Client: My target is a ubiquitin-like domain-containing protein from Lachnospiraceae: MIVLTICTEYNNGKIDVSVKPEQRIRDVLDILNDNSALTLEVPPEGISVRSWRQKTYVNPYLTFKQAGIRHGDRLTVM

The starting antibody Fv is: VH: QITLKESGPTLVKPTQTLTLTCTFSGFSLSTPGIHASWIRQPPGKALEWLASIMYRNQKSYNPSLKSRLTVTKDTSKNQVVLTMTNMDPVDTATYYCARIYYGAFDYWGQGTLVTVSS VL: DIQMTQSPSSLSTSVGDRVTITCRASQDINDGVAWYQQKPGKAPKLLIYDAKSLQSGVASRFSGSGSGTDFTFTISSLQPEDVATYFCQQYYNPPRTFGQGTKLEIK

What does the site look like?

Consultant: It spans target strands bearing R50, K55, Y57, R74 and M78, and loops bearing E9, Y10 and W52. The structures and binding changes here are all computed, with nothing measured at the bench. Numbering runs sequentially along each chain.

Client: Is binding preserved, improved or reduced following light-chain Y92S and R96S?

Consultant: Greatly reduced, the prediction says. Light-chain Y92 lies against target W52 and R74, its backbone hydrogen-bonding to the latter, while light-chain R96 forms a salt bridge with target E9. Serines supply neither ring nor charge, but this candidate has no reliable pose, and the two effects cannot be separated.

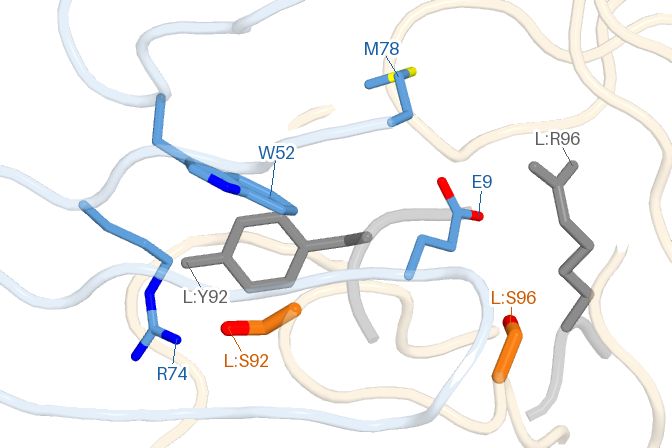
Light-chain Y92S and R96S, with old side chains gray, new ones orange, and target E9, W52, R74 and M78 blue. Only one of the repeated predictions is pictured each time, with dashes for its possible hydrogen bonds; the text goes by what most predictions agree on, which may be fewer bonds.

Client: Can heavy-chain Q58V with Y102S be regarded as beneficial?

Consultant: No, the pair is predicted to be highly detrimental. Heavy-chain Q58 hydrogen-bonds to target Y10, which valine's side chain cannot do, and heavy-chain Y102 rests on target S48 and Y57. Either loss might matter, but the new contacts are too uncertain to read.

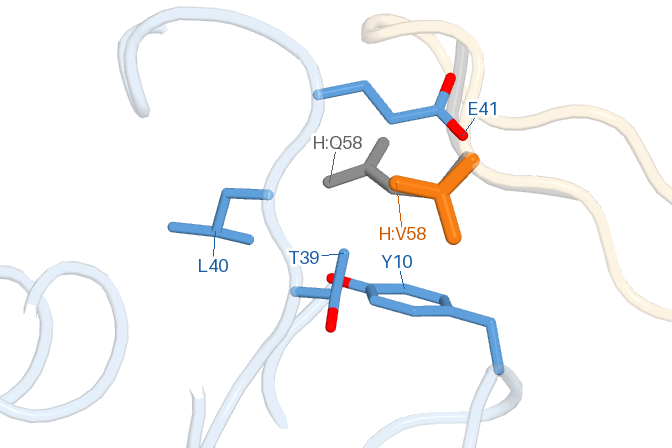
Heavy-chain Q58V, laid onto the earlier pose, with target Y10, T39, L40 and E41.

Client: What happens if we go with heavy-chain M54Y and G103I?

Consultant: Predicted binding improves, and both mutations carry forward. Heavy-chain Y54 keeps methionine's packing against target E9 and Y10, adds a hydrogen bond to E9 and reaches M78. Heavy-chain I103 meets target W52, whereas glycine only grazes Y57 and M78. Target Y57 also trades a hydrogen bond with the heavy-chain Y102 backbone for one with light-chain D50. Fuller packing plausibly helps, though neither mutation can claim the credit alone.

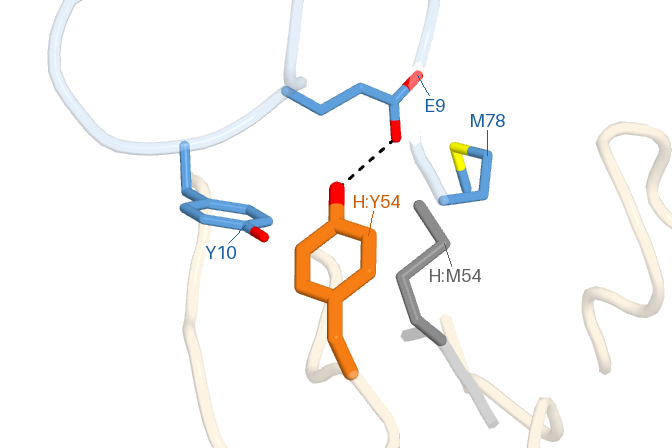
Heavy-chain M54Y with target E9, Y10 and M78.

Client: Do light-chain N30M and P94R render the binder less effective?

Consultant: Yes, far less effective in the model. Light-chain N30 hydrogen-bonds to target K55 and the W52 backbone; methionine instead touches R74. Light-chain P94 sits against target E9, while arginine meets N11. The pose shifts, breaking the salt bridge from light-chain D31 to target R50 and the hydrogen bond from heavy-chain Y54 to target E9, so the damage may be widely spread.

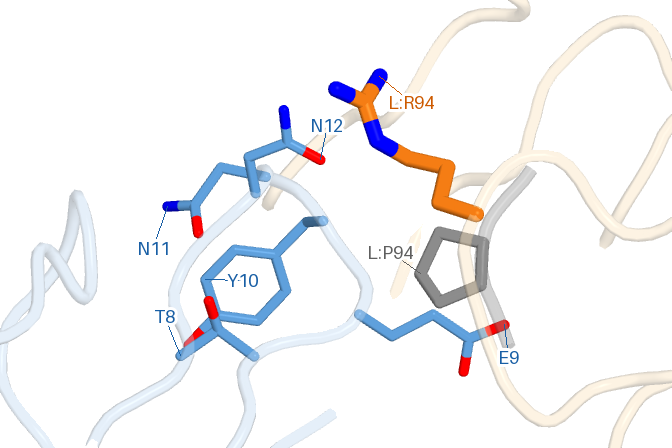
Light-chain P94R with target T8 through N12.

Client: Is the light-chain N30S candidate a poorer binder than the best design so far?

Consultant: Yes, it is expected to be much poorer. Serine makes no lasting contact with the target. Although polar, it is probably too short to reproduce asparagine's hydrogen bonds to target W52 and K55 in this pose.

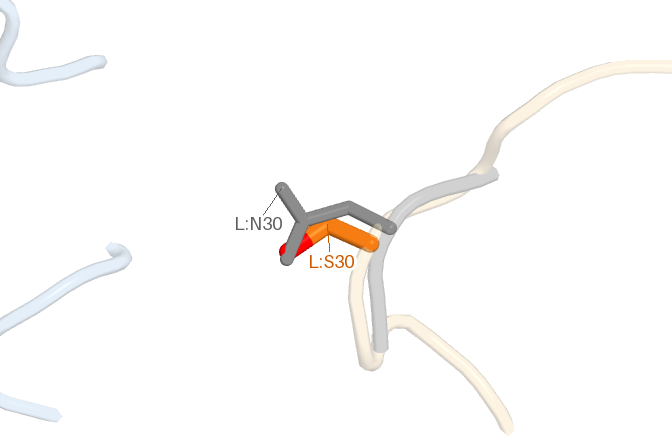
Light-chain N30S, with the old binder laid onto the new pose.

Client: Does heavy-chain G33A preserve, improve or reduce binding?

Consultant: It sharply reduces computed binding. This CDR-H1 glycine only brushes target E45 and G46, and alanine still brushes G46. The contacts do not explain the drop.

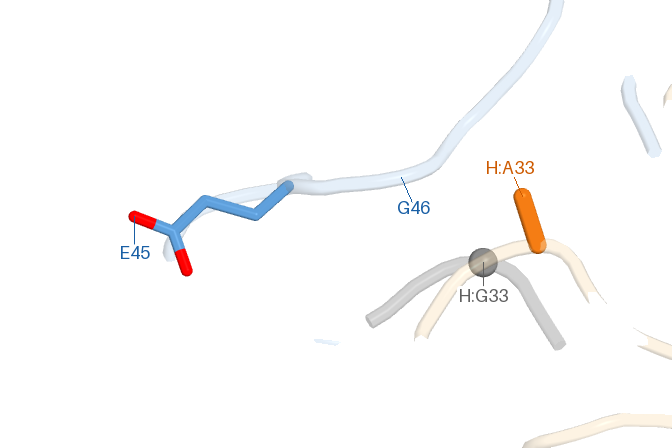
Heavy-chain G33A with target E45 and G46.

Client: Is heavy-chain Y102N beneficial for engaging the target?

Consultant: Yes, it is predicted to be beneficial, and it joins the best design so far. Tyrosine at this CDR-H3 position leans on target S48 and Y57. Asparagine hydrogen-bonds to target R50 and the K55 backbone, while its own backbone bonds to Y57. The pose shifts, adding hydrogen bonds from the heavy-chain G33 backbone to target Y57 and from heavy-chain H35 to target S48. Light-chain N30 lets go of target W52 and K55, a loss the new polar network apparently outweighs.

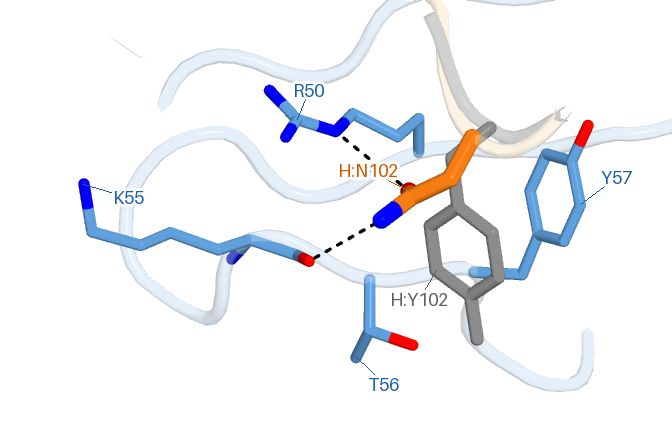
Heavy-chain Y102N, with the old binder laid onto the new pose, beside target R50, K55, T56 and Y57.

Client: What happens to binding with heavy-chain I103V and light-chain Y91R?

Consultant: It gets much weaker in the prediction. Heavy-chain I103 nestles against target R50, W52 and T76, and light-chain Y91 also touches W52. Trimming one and charging the other may spoil that shared packing, though there is no dependable pose to confirm it.

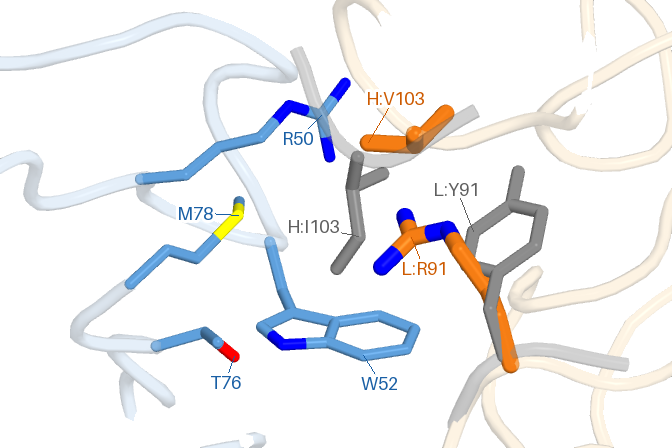
Heavy-chain I103V and light-chain Y91R with target R50, W52, T76 and M78.

Client: Do heavy-chain I103W and light-chain D31S make the binder less effective?

Consultant: Yes, modelled binding falls steeply. Tryptophan may be too bulky for isoleucine's place against target R50, W52 and T76, and serine cannot keep the salt bridge light-chain D31 now makes with target K55. The candidate cannot be placed with confidence, and either mutation could be responsible.

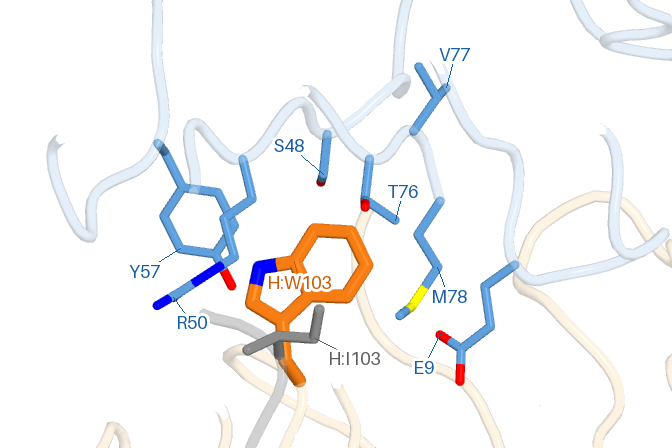
Heavy-chain I103W with target residues including S48, R50, Y57, T76 and M78.

Client: Is the heavy-chain K59Y candidate a poorer binder than the best design so far?

Consultant: No, it is predicted to be roughly equivalent, and is not kept. Lysine and tyrosine both merely skim target Y10, which suggests a peripheral position. Contacts gained elsewhere, including heavy-chain N102 against target T56, bring no clear advantage.

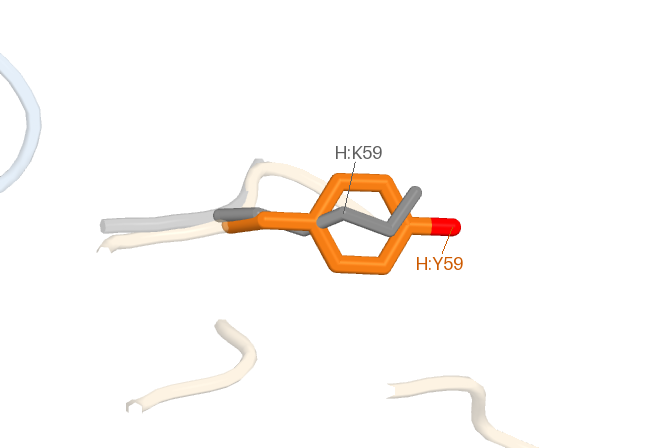
Heavy-chain K59Y in close-up.

Client: Following light-chain D50E, is binding preserved, improved or reduced?

Consultant: Heavily reduced, by computation. Glutamate retains aspartate's salt bridge with target R50 and contact with K55, and also touches W52. Elsewhere, heavy-chain R56 moves its hydrogen bond from target Y10 to the E45 backbone. The extra length may fit poorly, but the contacts offer no clear explanation.

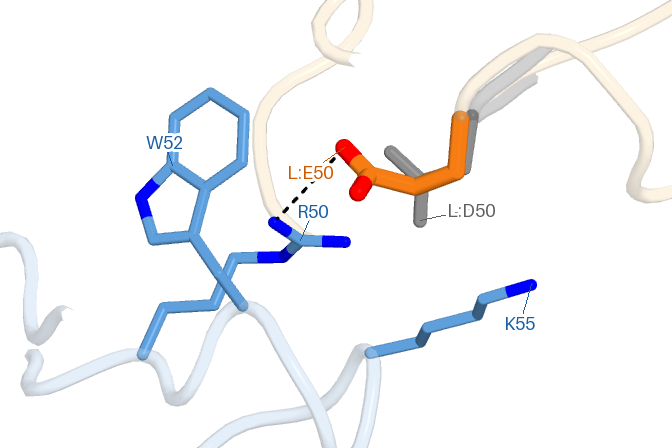
Light-chain D50E with target R50, W52 and K55.

Client: Can heavy-chain R56W with light-chain D50I be considered beneficial?

Consultant: No, it is expected to be very detrimental. Heavy-chain R56 hydrogen-bonds to target Y10 and lies along V42, G46 and I47, where tryptophan may fit badly. Isoleucine removes the light-chain charge that pairs with target R50. No trustworthy pose emerges, and the blame cannot be divided.

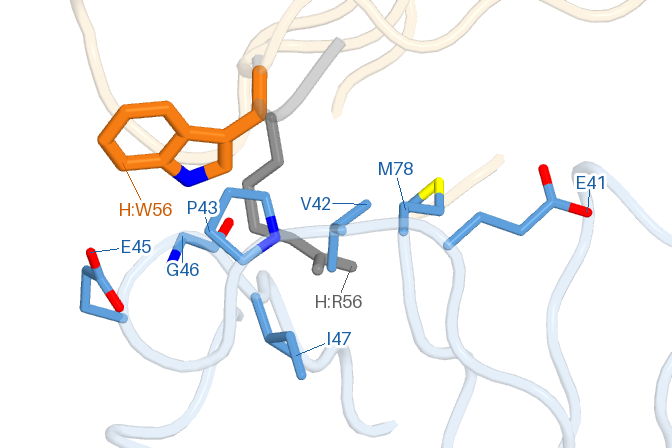
Heavy-chain R56W with target residues including V42, P43, G46 and I47.

Client: What happens if we go with heavy-chain R56I?

Consultant: Very little; predicted binding is roughly unchanged, so arginine stays. Isoleucine gives up the hydrogen bond to target Y10 but fits against P44, G46 and I47, while heavy-chain Q58 gains a bond to the target T39 backbone. A positive charge seems dispensable here.

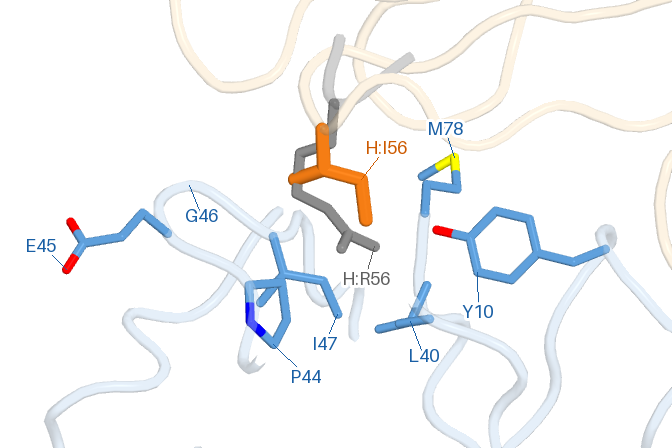
Heavy-chain R56I with target residues including Y10, P44, G46 and I47.

Client: Does light-chain Y91R alone render the binder less effective?

Consultant: Yes, far less effective, as modelled. Tyrosine's contact with target W52 gives way to a positive charge near target R50, and light-chain Y92 loses its hold on W52 too. Repulsion and lost packing are the likely causes. This mutation could suffice to explain its earlier result alongside heavy-chain I103V, leaving valine's effect unknown.

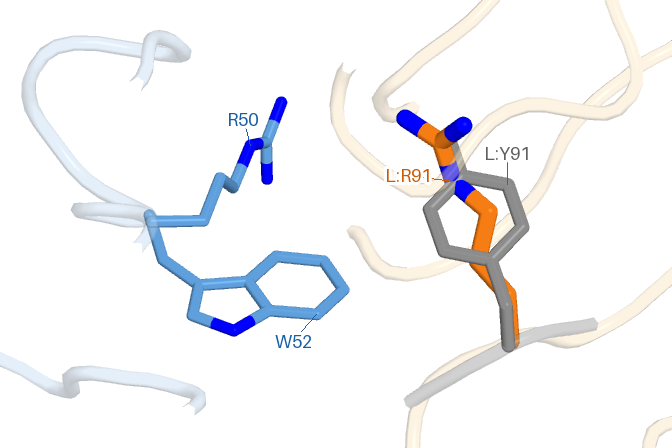
Light-chain Y91R with target R50 and W52.

Client: Is the heavy-chain Y55M candidate a poorer binder than the best design so far?

Consultant: Yes, a poorer one in the prediction. Both side chains contact target G46, but light-chain N93 loses its hydrogen bond to target R74. A flat ring may steady the fit better than flexible methionine, though the local contacts do not show why.

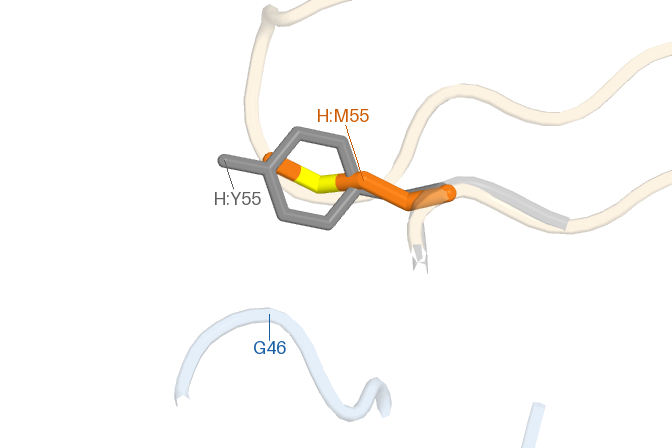
Heavy-chain Y55M with target G46.

Client: Which design comes out best overall?

Consultant: The one carrying heavy-chain M54Y, Y102N and G103I, with a confidently modelled interface and far better predicted binding than the start: VH: QITLKESGPTLVKPTQTLTLTCTFSGFSLSTPGIHASWIRQPPGKALEWLASIYYRNQKSYNPSLKSRLTVTKDTSKNQVVLTMTNMDPVDTATYYCARIYNIAFDYWGQGTLVTVSS VL: DIQMTQSPSSLSTSVGDRVTITCRASQDINDGVAWYQQKPGKAPKLLIYDAKSLQSGVASRFSGSGSGTDFTFTISSLQPEDVATYFCQQYYNPPRTFGQGTKLEIK

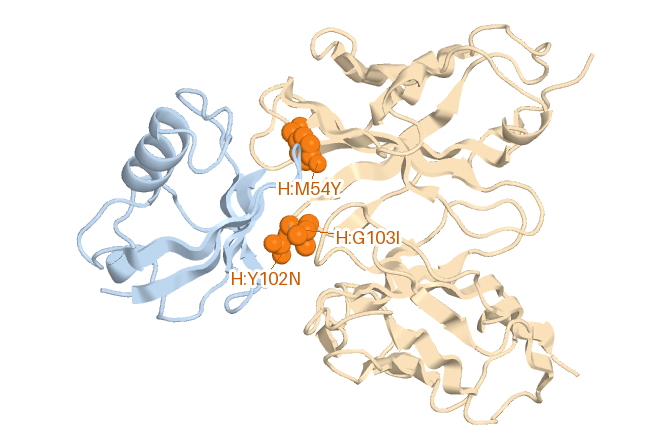
The final complex, with the target pale blue, the binder pale orange and side chains differing from the start as orange spheres.

Client: So what does this target want from a binder?

Consultant: The predictions favor a small hydrogen-bonding amide, heavy-chain N102, facing target R50, K55 and Y57, with the acidic light-chain D31 and D50 meeting those positive charges. Around target W52 they favor branched and aromatic packing from heavy-chain I103 and light-chain Y91 and Y92. At target E9 they favor a hydrogen-bonding ring, heavy-chain Y54, beside the positive light-chain R96. The gain from heavy-chain Y54 and I103 is seen only as a pair.

They argue against enlarging heavy-chain G33, lengthening light-chain D50, exchanging the heavy-chain Y55 ring for methionine, or putting a positive charge near target R50. Light-chain N30 appears important in the pose where it reaches the target. Heavy-chain positions 56 and 59 look more forgiving, accepting isoleucine and tyrosine respectively.